The nanobody covers a patch of a gammaproteobacterial glutaredoxin made of one helix and the loops beside it, with an exposed phenylalanine among charged side chains.

Target sequence: MRYKKKKFLKNQAMNKFIIYSKNRCSYCVAAKSLLENKNIEFEEKMIDESPNDFNEMKEKAPNMRTLPVILDGDELIGGYHELINYLDE

Starting nanobody: QLQLVESGGGLVQPGGSLRLSCEASGSFTSDAWMAWYRQAPGKQRELVAWIPSVERIYYADSVKGRFTISRDNAKNTVYLQMNSLRPEDTAIYYCAAIDFGAEPFTEHWGKGTPVTVSS

A model of the two together, with the target as the first chain:
């Protein structure tokens, strides 16, 4: 039941996936492609072009210094490899 | 290693002016940007002004028209000219440099310079 609730919330939640990215970031591209292939909506925020997005990322993931930084709503997933595990069936 | 040293803080009356300086020593890539943040007692650190290696300068809405960020590349120094100061501007002001050309990206912060706006 918990697994079904989590999967249901991911598919039907009002909250959107957020990817914090920068330019020249191959794992950022891979993460976006993974979400696109699964038809998951997301918002991309470019932290090297927006100080507000950088500050937002630091608030939500203060210990991360690599990109991407990926959230499902307010839940920190982590980077690309954590996203793979998160989305696994 | 990039090192940042702020100076120019102090006590000033409302309506007065201060100029903060941040001297950077060391090197960073062309993808780095520098910024001024501030933190008032009991509040979270907030972005005040941002000067990237490229075009767009950012100011927080609360300081637009009163504060000016500038850069002197020959001195490797970033300035914050603060005019028309208000008591609400009282905070410790921090210089930061974020280098996105590195992997992992690097963050460098000064120790801060206190600014008090009071009559």
């Amino acid at each position: 039941m918990r697994y079904k609730k989590k999967k249901f919330l991911k598919n039907q939640a009002m909250n959107k996936f957020i990817i914090y990215s920068k330019n020249r970031c191959s794992y950022c591209v891979a993460a976006k492609s993974l979400l696109e292939n699964k038809n998951i909506e997301f918002e991309e925020k470019m932290i090297d072009e927006s100080p507000n997005d950088f500050n937002e990322m630091k608030e939500k993931a203060p210990n991360m210094r690599t990109l991407p930084v990926i959230l499902d709503g307010d839940e920190l997933i982590g980077g690309y490899h954590e996203l793979i595990n998160y989305l696994d069936e | 290693q990039l090192q940042l040293v702020e100076s120019g803080g102090g006590l000033v009356q409302p309506g007065g002016s201060l100029r903060l300086s941040c001297e950077a020593s060391g090197s960073f890539t062309s993808d780095a940007w520098m910024a001024w943040y501030r933190q008032a007692p009991g509040k979270q650190r907030e972005l005040v002004a941002w000067i990237p290696s490229v075009e767009r300068i950012y100011y927080a809405d609360s300081v637009k028209g009163r504060f000016t960020i500038s850069r002197d590349n020959a001195k490797n120094t970033v300035y914050l000219q603060m005019n028309s100061l208000r008591p609400e501007d009282t905070a410790i002001y921090y210089c930061a440099a974020i280098d996105f050309g590195a992997e992992p990206f690097t963050e460098h912060w000064g120790k801060g310079t206190p600014v008090t706006v009071s009559s």

All structures and binding changes here come from computation, with nothing measured at the bench. Numbering runs sequentially along each chain and follows no antibody scheme.

At the start, the binder's Trp33, Ile98, Phe100, Phe105 and Glu107 gather around target Phe54. CDR2 lies against target Pro51, while CDR3 reaches target Lys22, Lys58 and Arg65.

## Mutant 1: all three CDRs

With Asp31→Leu/Tyr58→Phe/Phe100→Gly/Phe105→Tyr, predicted binding holds steady. Position 31 loses its salt bridge to target Arg24, and position 58 leaves target Pro51 and Asn52. Tyr105 takes over Phe100's packing against target Lys22 and Ile47, and the Gly100 backbone hydrogen-bonds to Arg24, which may compensate. The starting design remains the running best.

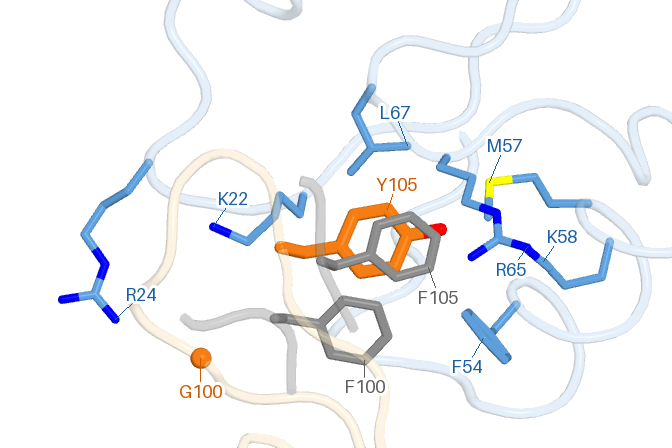
Phe105→Tyr and Phe100→Gly near target Lys22, Arg24, Phe54 and Arg65, with old side chains gray, new ones orange and target residues blue. In every panel, a dashed line is a polar contact in that particular model; a bond that most other predictions lack is treated as absent in the text.

## Mutant 2: position 29

The binder is changed by Thr29→Ser, with no net effect on modelled binding. Neither side chain keeps contact with the target. A few contacts shift elsewhere, including loss of the Asp31 salt bridge, and the mutation is not kept.

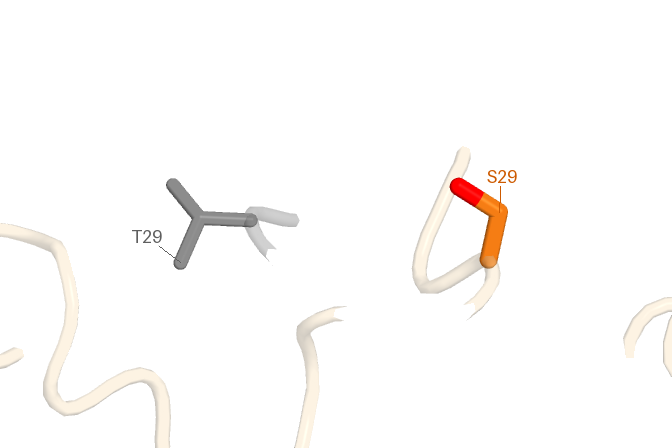
Thr29→Ser, with the old binder laid onto the new pose.

## Mutant 3: position 104

The Pro104→Gly variant's predicted affinity rises above the running best. Proline rested against target Arg65, which glycine only grazes, but the neighboring backbone now engages. Gly101 and Ala102 hydrogen-bond to target Lys22, and Glu103 pairs with the main chain of target Leu67. Removing the rigid ring probably lets CDR3 settle against these loops. Gly104 is carried forward.

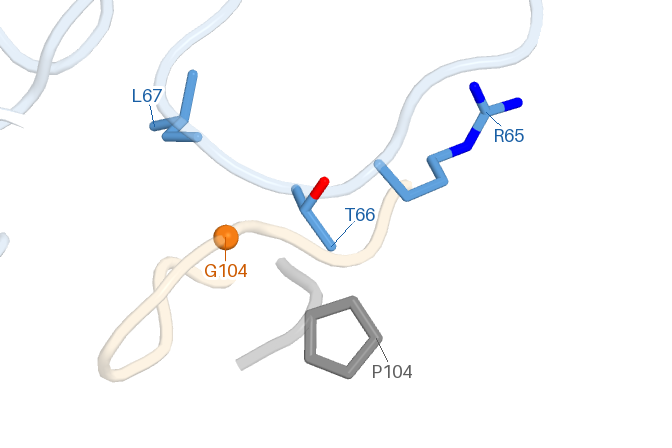
Pro104→Gly beside target Arg65, Thr66 and Leu67.

## Mutant 4: position 58

The modelled complex bearing Tyr58→Trp is likely no different in strength from the running best. Either ring lies against target Pro51, so the larger one finds no new partner. Tyr58 stays.

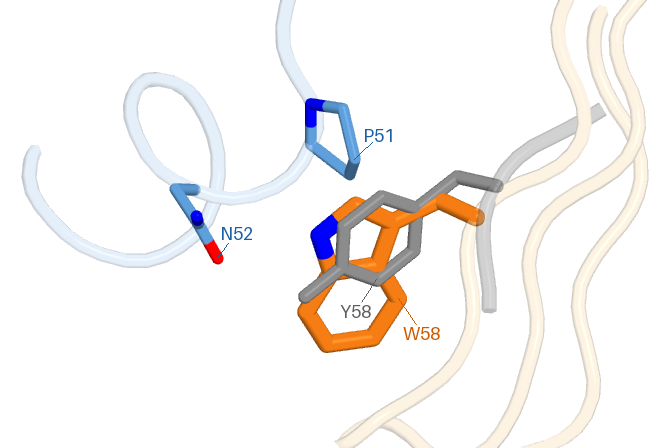
Tyr58→Trp beside target Pro51 and Asn52.

## Mutant 5: the hydrophobic cluster

Trp33→Tyr/Trp50→Phe/Ile98→Asn/Phe105→Tyr is predicted to destabilize the complex severely. The binder can no longer be placed reliably, so its new contacts are unknown. Trp33, Ile98 and Phe105 all touched target Phe54, and making that environment more polar is a plausible cause.

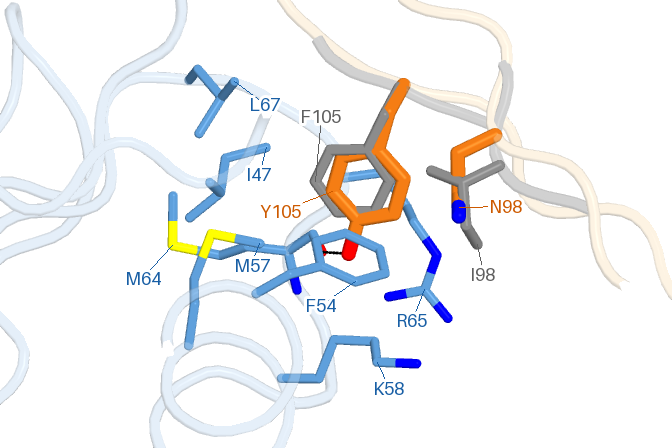
Phe105→Tyr and Ile98→Asn with target Ile47, Phe54, Met57 and Arg65.

## Mutant 6: position 31

The computed effect of Asp31→Asn on binding is neutral. Asp31 already lost its salt bridge to target Arg24 when Gly104 came in, so removing the charge has little to disturb. The running best is unchanged.

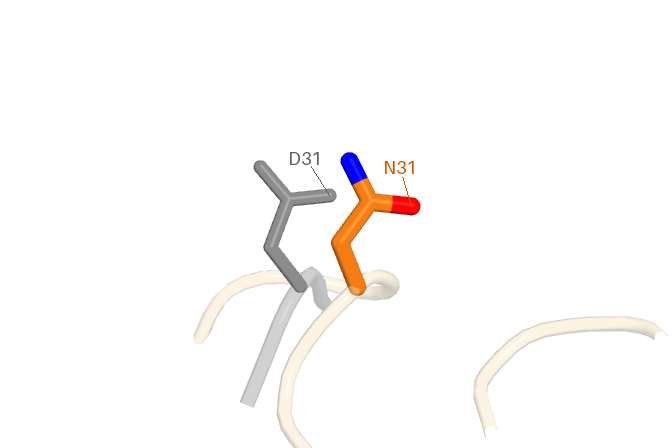
Asp31→Asn in the binder.

## Mutant 7: all three CDRs

With Asp31→Asn/Pro52→Leu/Tyr58→Trp/Ile98→Val, predicted binding improves. Leu52 brushes target Asp48, Trp58 packs against target Asn52 instead of Pro51, and the smaller Val98 still reaches target Phe54. Trp33 gains a hydrogen bond to the backbone of target Ile47.

Asn31 and Trp58 were each neutral alone, which points to Leu52, Val98 or the combination, without separating them. All four are carried forward.

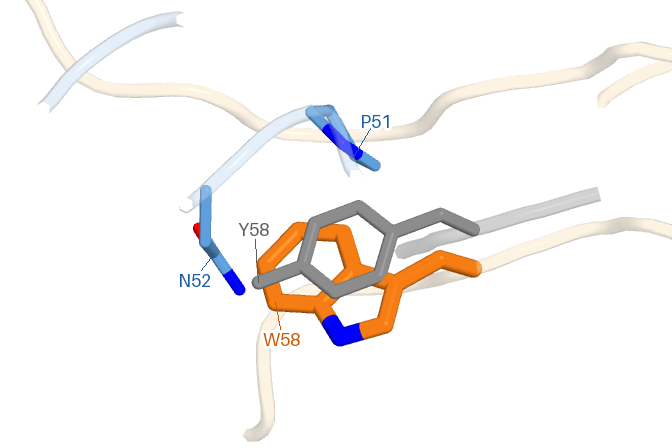
Tyr58→Trp with target Pro51 and Asn52.

## Mutant 8: position 52

The binder is changed by Leu52→Thr, and modelled binding is impaired. The light touch on target Asp48 disappears, and Trp50 comes off target Glu49. Leucine seems to contribute more than its slight contact suggests, perhaps by reaching across an edge of the interface where threonine falls short.

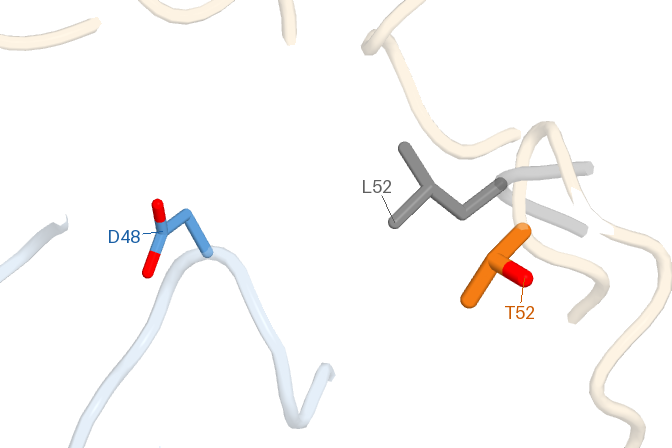
Leu52→Thr beside target Asp48.

## Mutant 9: positions 56, 98 and 101

The Arg56→Lys/Val98→Leu/Gly101→Arg variant's predicted affinity sinks far below the running best. Arg101 loses glycine's backbone hydrogen bond to target Lys22 and brings positive charge near target Arg24. Leu98 still meets target Phe54, but Trp33 loses both that ring and its bond to target Ile47. Either disturbance could matter, whereas Lys56 gives up only a glancing contact with target Glu49.

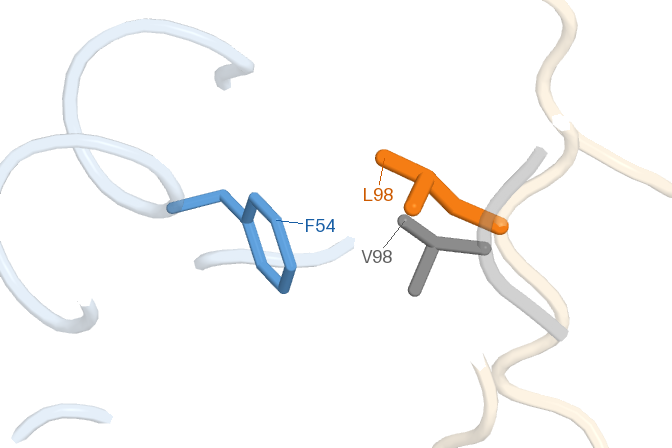
Val98→Leu against target Phe54.

## Mutant 10: positions 56, 104 and 105

The complex bearing Arg56→Ser/Gly104→Tyr/Phe105→Leu is expected to be much looser than with the running best. No dependable binding geometry emerges. Phe105 had nestled among target Phe54, Met57, Lys58, Arg65 and Leu67, so shrinking it while adding bulk next door may unseat CDR3.

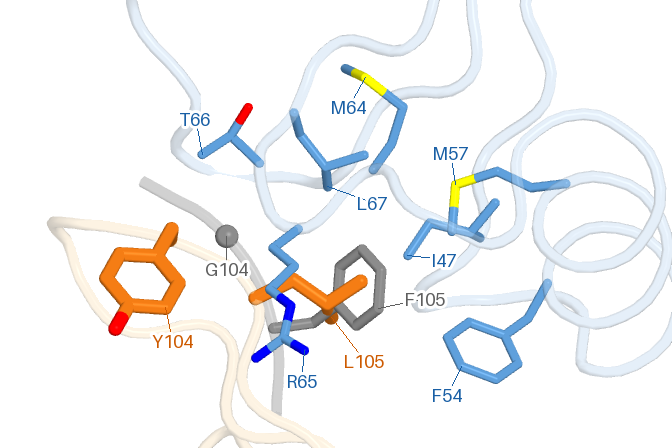
Phe105→Leu and Gly104→Tyr with target Phe54, Met57, Arg65 and Leu67.

## Mutant 11: positions 103 to 105

Glu103→Ala/Gly104→Gln/Phe105→Arg destabilizes the modelled complex. Arg105 keeps the packing against target Phe54 and the main-chain bond to target Arg65, and adds a hydrogen bond to the backbone of target Met64. However, its charge sits close to target Lys58 and Arg65, which probably repel it. The loop also loses its backbone bonds from position 103 to target Leu67 and from Gly101 to target Lys22.

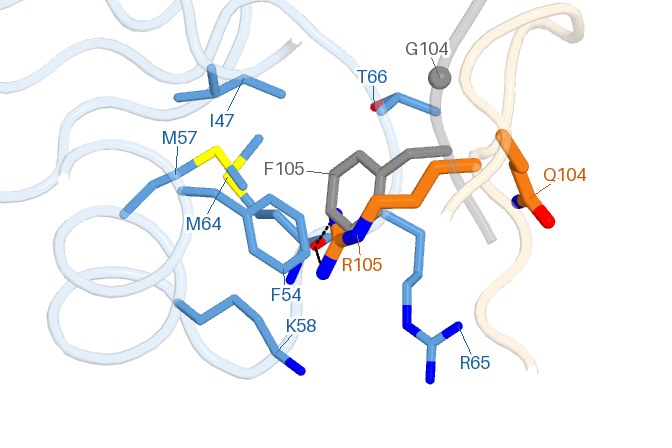
Phe105→Arg and Gly104→Gln among target Phe54, Lys58, Met64 and Arg65.

## Mutant 12: CDR2 and CDR3

The predicted effect of Leu52→Pro/Trp58→Tyr/Val98→Ile/Gly104→Pro on binding is strongly detrimental. Apart from Asn31, this is the starting sequence again. Pro104 leans on target Arg65 and Thr66, while Trp33 loses its hold on target Ile47 and Phe54. The size of the drop fits the undoing of both earlier gains.

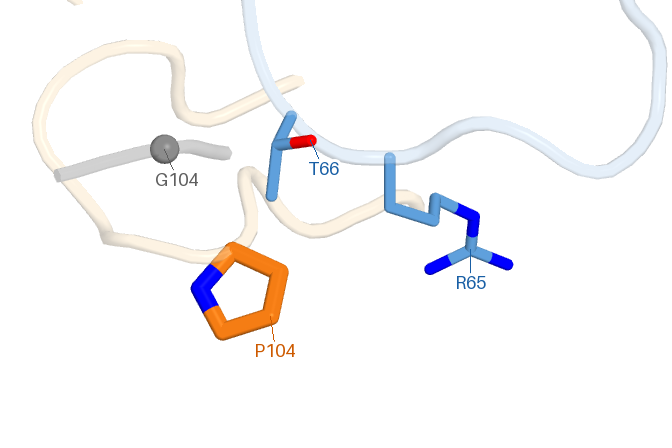
Gly104→Pro by target Arg65 and Thr66, with the old binder laid onto the new pose.

## Mutant 13: positions 31, 102 and 105

With Asn31→Ile/Ala102→Gly/Phe105→Pro, computed binding weakens sharply. Pro105 touches target Ile47, Phe54 and Leu67, but loses target Met57, Lys58 and the main-chain bond to Arg65. Proline has no amide hydrogen to donate and constrains the loop, making it the likeliest cause, although the two more peripheral mutations cannot be excluded.

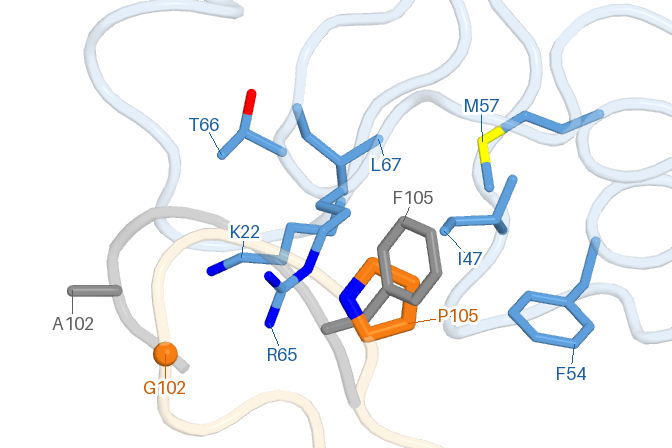
Phe105→Pro and Ala102→Gly with target Lys22, Phe54, Arg65 and Leu67.

## Mutant 14: position 102

The binder is changed by Ala102→Ser, with no net effect on predicted binding. Both residues merely skim target Lys22 and Arg24, and the hydroxyl finds no steady partner there. Ala102 stays.

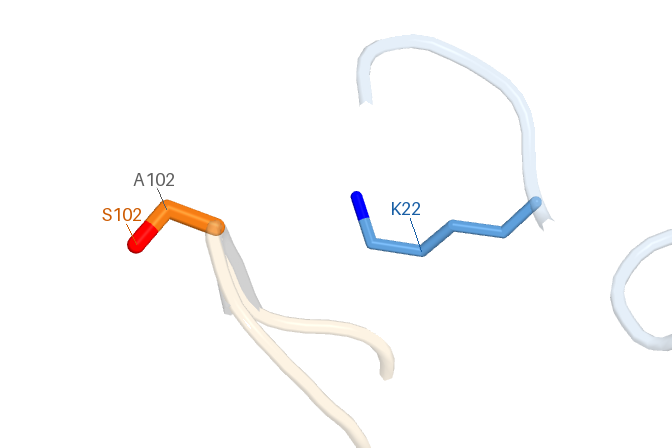
Ala102→Ser near target Lys22.

## Mutant 15: positions 33, 103 and 105

The Trp33→Phe/Glu103→Ile/Phe105→Leu variant's modelled affinity falls far below the running best. Phe33 still meets target Phe54, but lacks the indole NH and loses the bond to target Ile47. Ile103 picks up target Tyr27, while Leu105 loses the packing that phenylalanine supplied. The main-chain bonds to target Arg65 and Leu67 both survive, suggesting that backbone pairing is not enough without the side-chain fit.

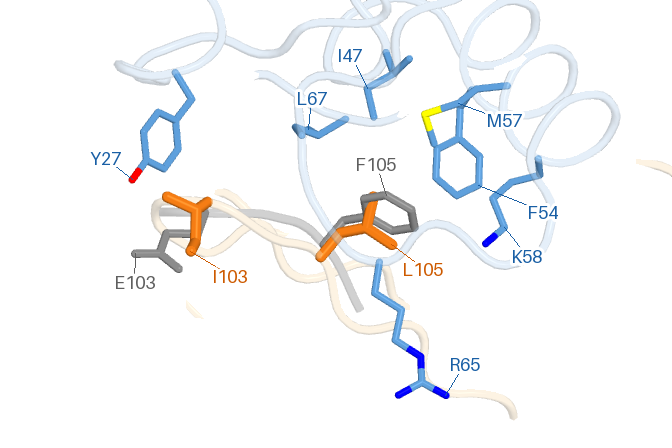
Phe105→Leu and Glu103→Ile with target Tyr27, Phe54, Arg65 and Leu67.

## Mutant 16: position 29 again

The complex bearing Thr29→Ser is predicted to be about as tight as the running best. As in the starting background, neither residue engages the target, and Thr29 stays.

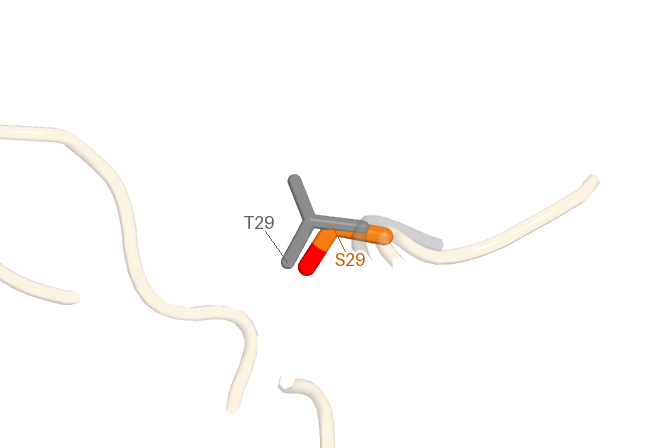
Thr29→Ser in the binder.

## Mutant 17: positions 28, 55 and 57

Phe28→Leu/Glu55→Gly/Ile57→Thr is computed to stabilize the complex. None of these positions holds a target contact before or after, so direct interactions do not explain the gain. Elsewhere, Trp50 gains a hydrogen bond to target Asn52, binder Leu47 shifts onto that same residue, and Trp33 meets target Pro51. An indirect adjustment of CDR1 and CDR2 is possible. All three mutations are kept.

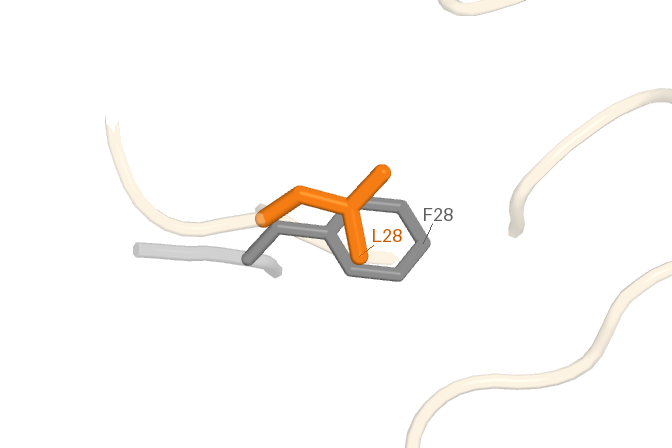
Phe28→Leu in the binder.

## Mutant 18: positions 50, 104 and 105

The effect of Trp50→Tyr/Gly104→Glu/Phe105→Gln on predicted binding is severely detrimental. Tyr50 stays on target Pro51 but loses the hydrogen bond to target Asn52. Glu104 forms no salt bridge with nearby target Arg65. Gln105 exchanges all of phenylalanine's contacts for packing against target Ile47, and its polar amide probably suits this greasy site poorly.

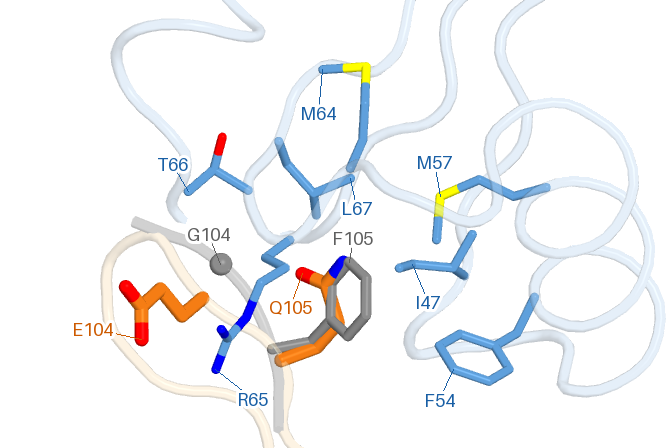
Phe105→Gln and Gly104→Glu with target Ile47, Phe54, Met57 and Arg65.

## What the target wants

The best design is mutant 17, predicted to bind far better than the start and with a confidently modelled interface. It carries Phe28→Leu/Asp31→Asn/Pro52→Leu/Glu55→Gly/Ile57→Thr/Tyr58→Trp/Ile98→Val/Pro104→Gly.

Final nanobody: QLQLVESGGGLVQPGGSLRLSCEASGSLTSNAWMAWYRQAPGKQRELVAWILSVGRTWYADSVKGRFTISRDNAKNTVYLQMNSLRPEDTAIYYCAAVDFGAEGFTEHWGKGTPVTVSS

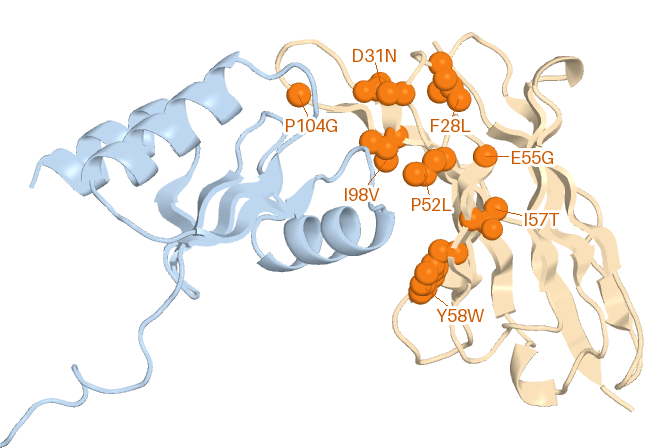
The final complex, with the target pale blue, the binder pale orange and side chains that differ from the start as orange spheres.

The predictions favor a hydrophobic collar around target Phe54, built from the binder's Trp33, a compact branched residue such as Val98, and an aromatic ring at 105. Every mutant with a nonaromatic residue at 105 fares worse, though each carries other mutations too. Tyrosine there is tolerated in one combination and not in another.

Along the target's loops, they favor a CDR3 that offers its backbone to target Lys22, Arg65 and Leu67. Glycine at 104 is the best-supported choice, and glycine probably suits 101 as well. At the start of the target helix, they favor Trp50 and Leu52 around target Pro51, with either tyrosine or tryptophan at binder position 58. Tyr37 and Glu107 supply polar partners for target Asn55 and Lys58, while binder positions 29, 31 and 102 accept conservative changes.

The predictions argue against proline at 104 and threonine at 52. Less directly, they also disfavor bulk at 104, polar replacements in the collar, and positive charge at 101 or 105, where the target is already basic.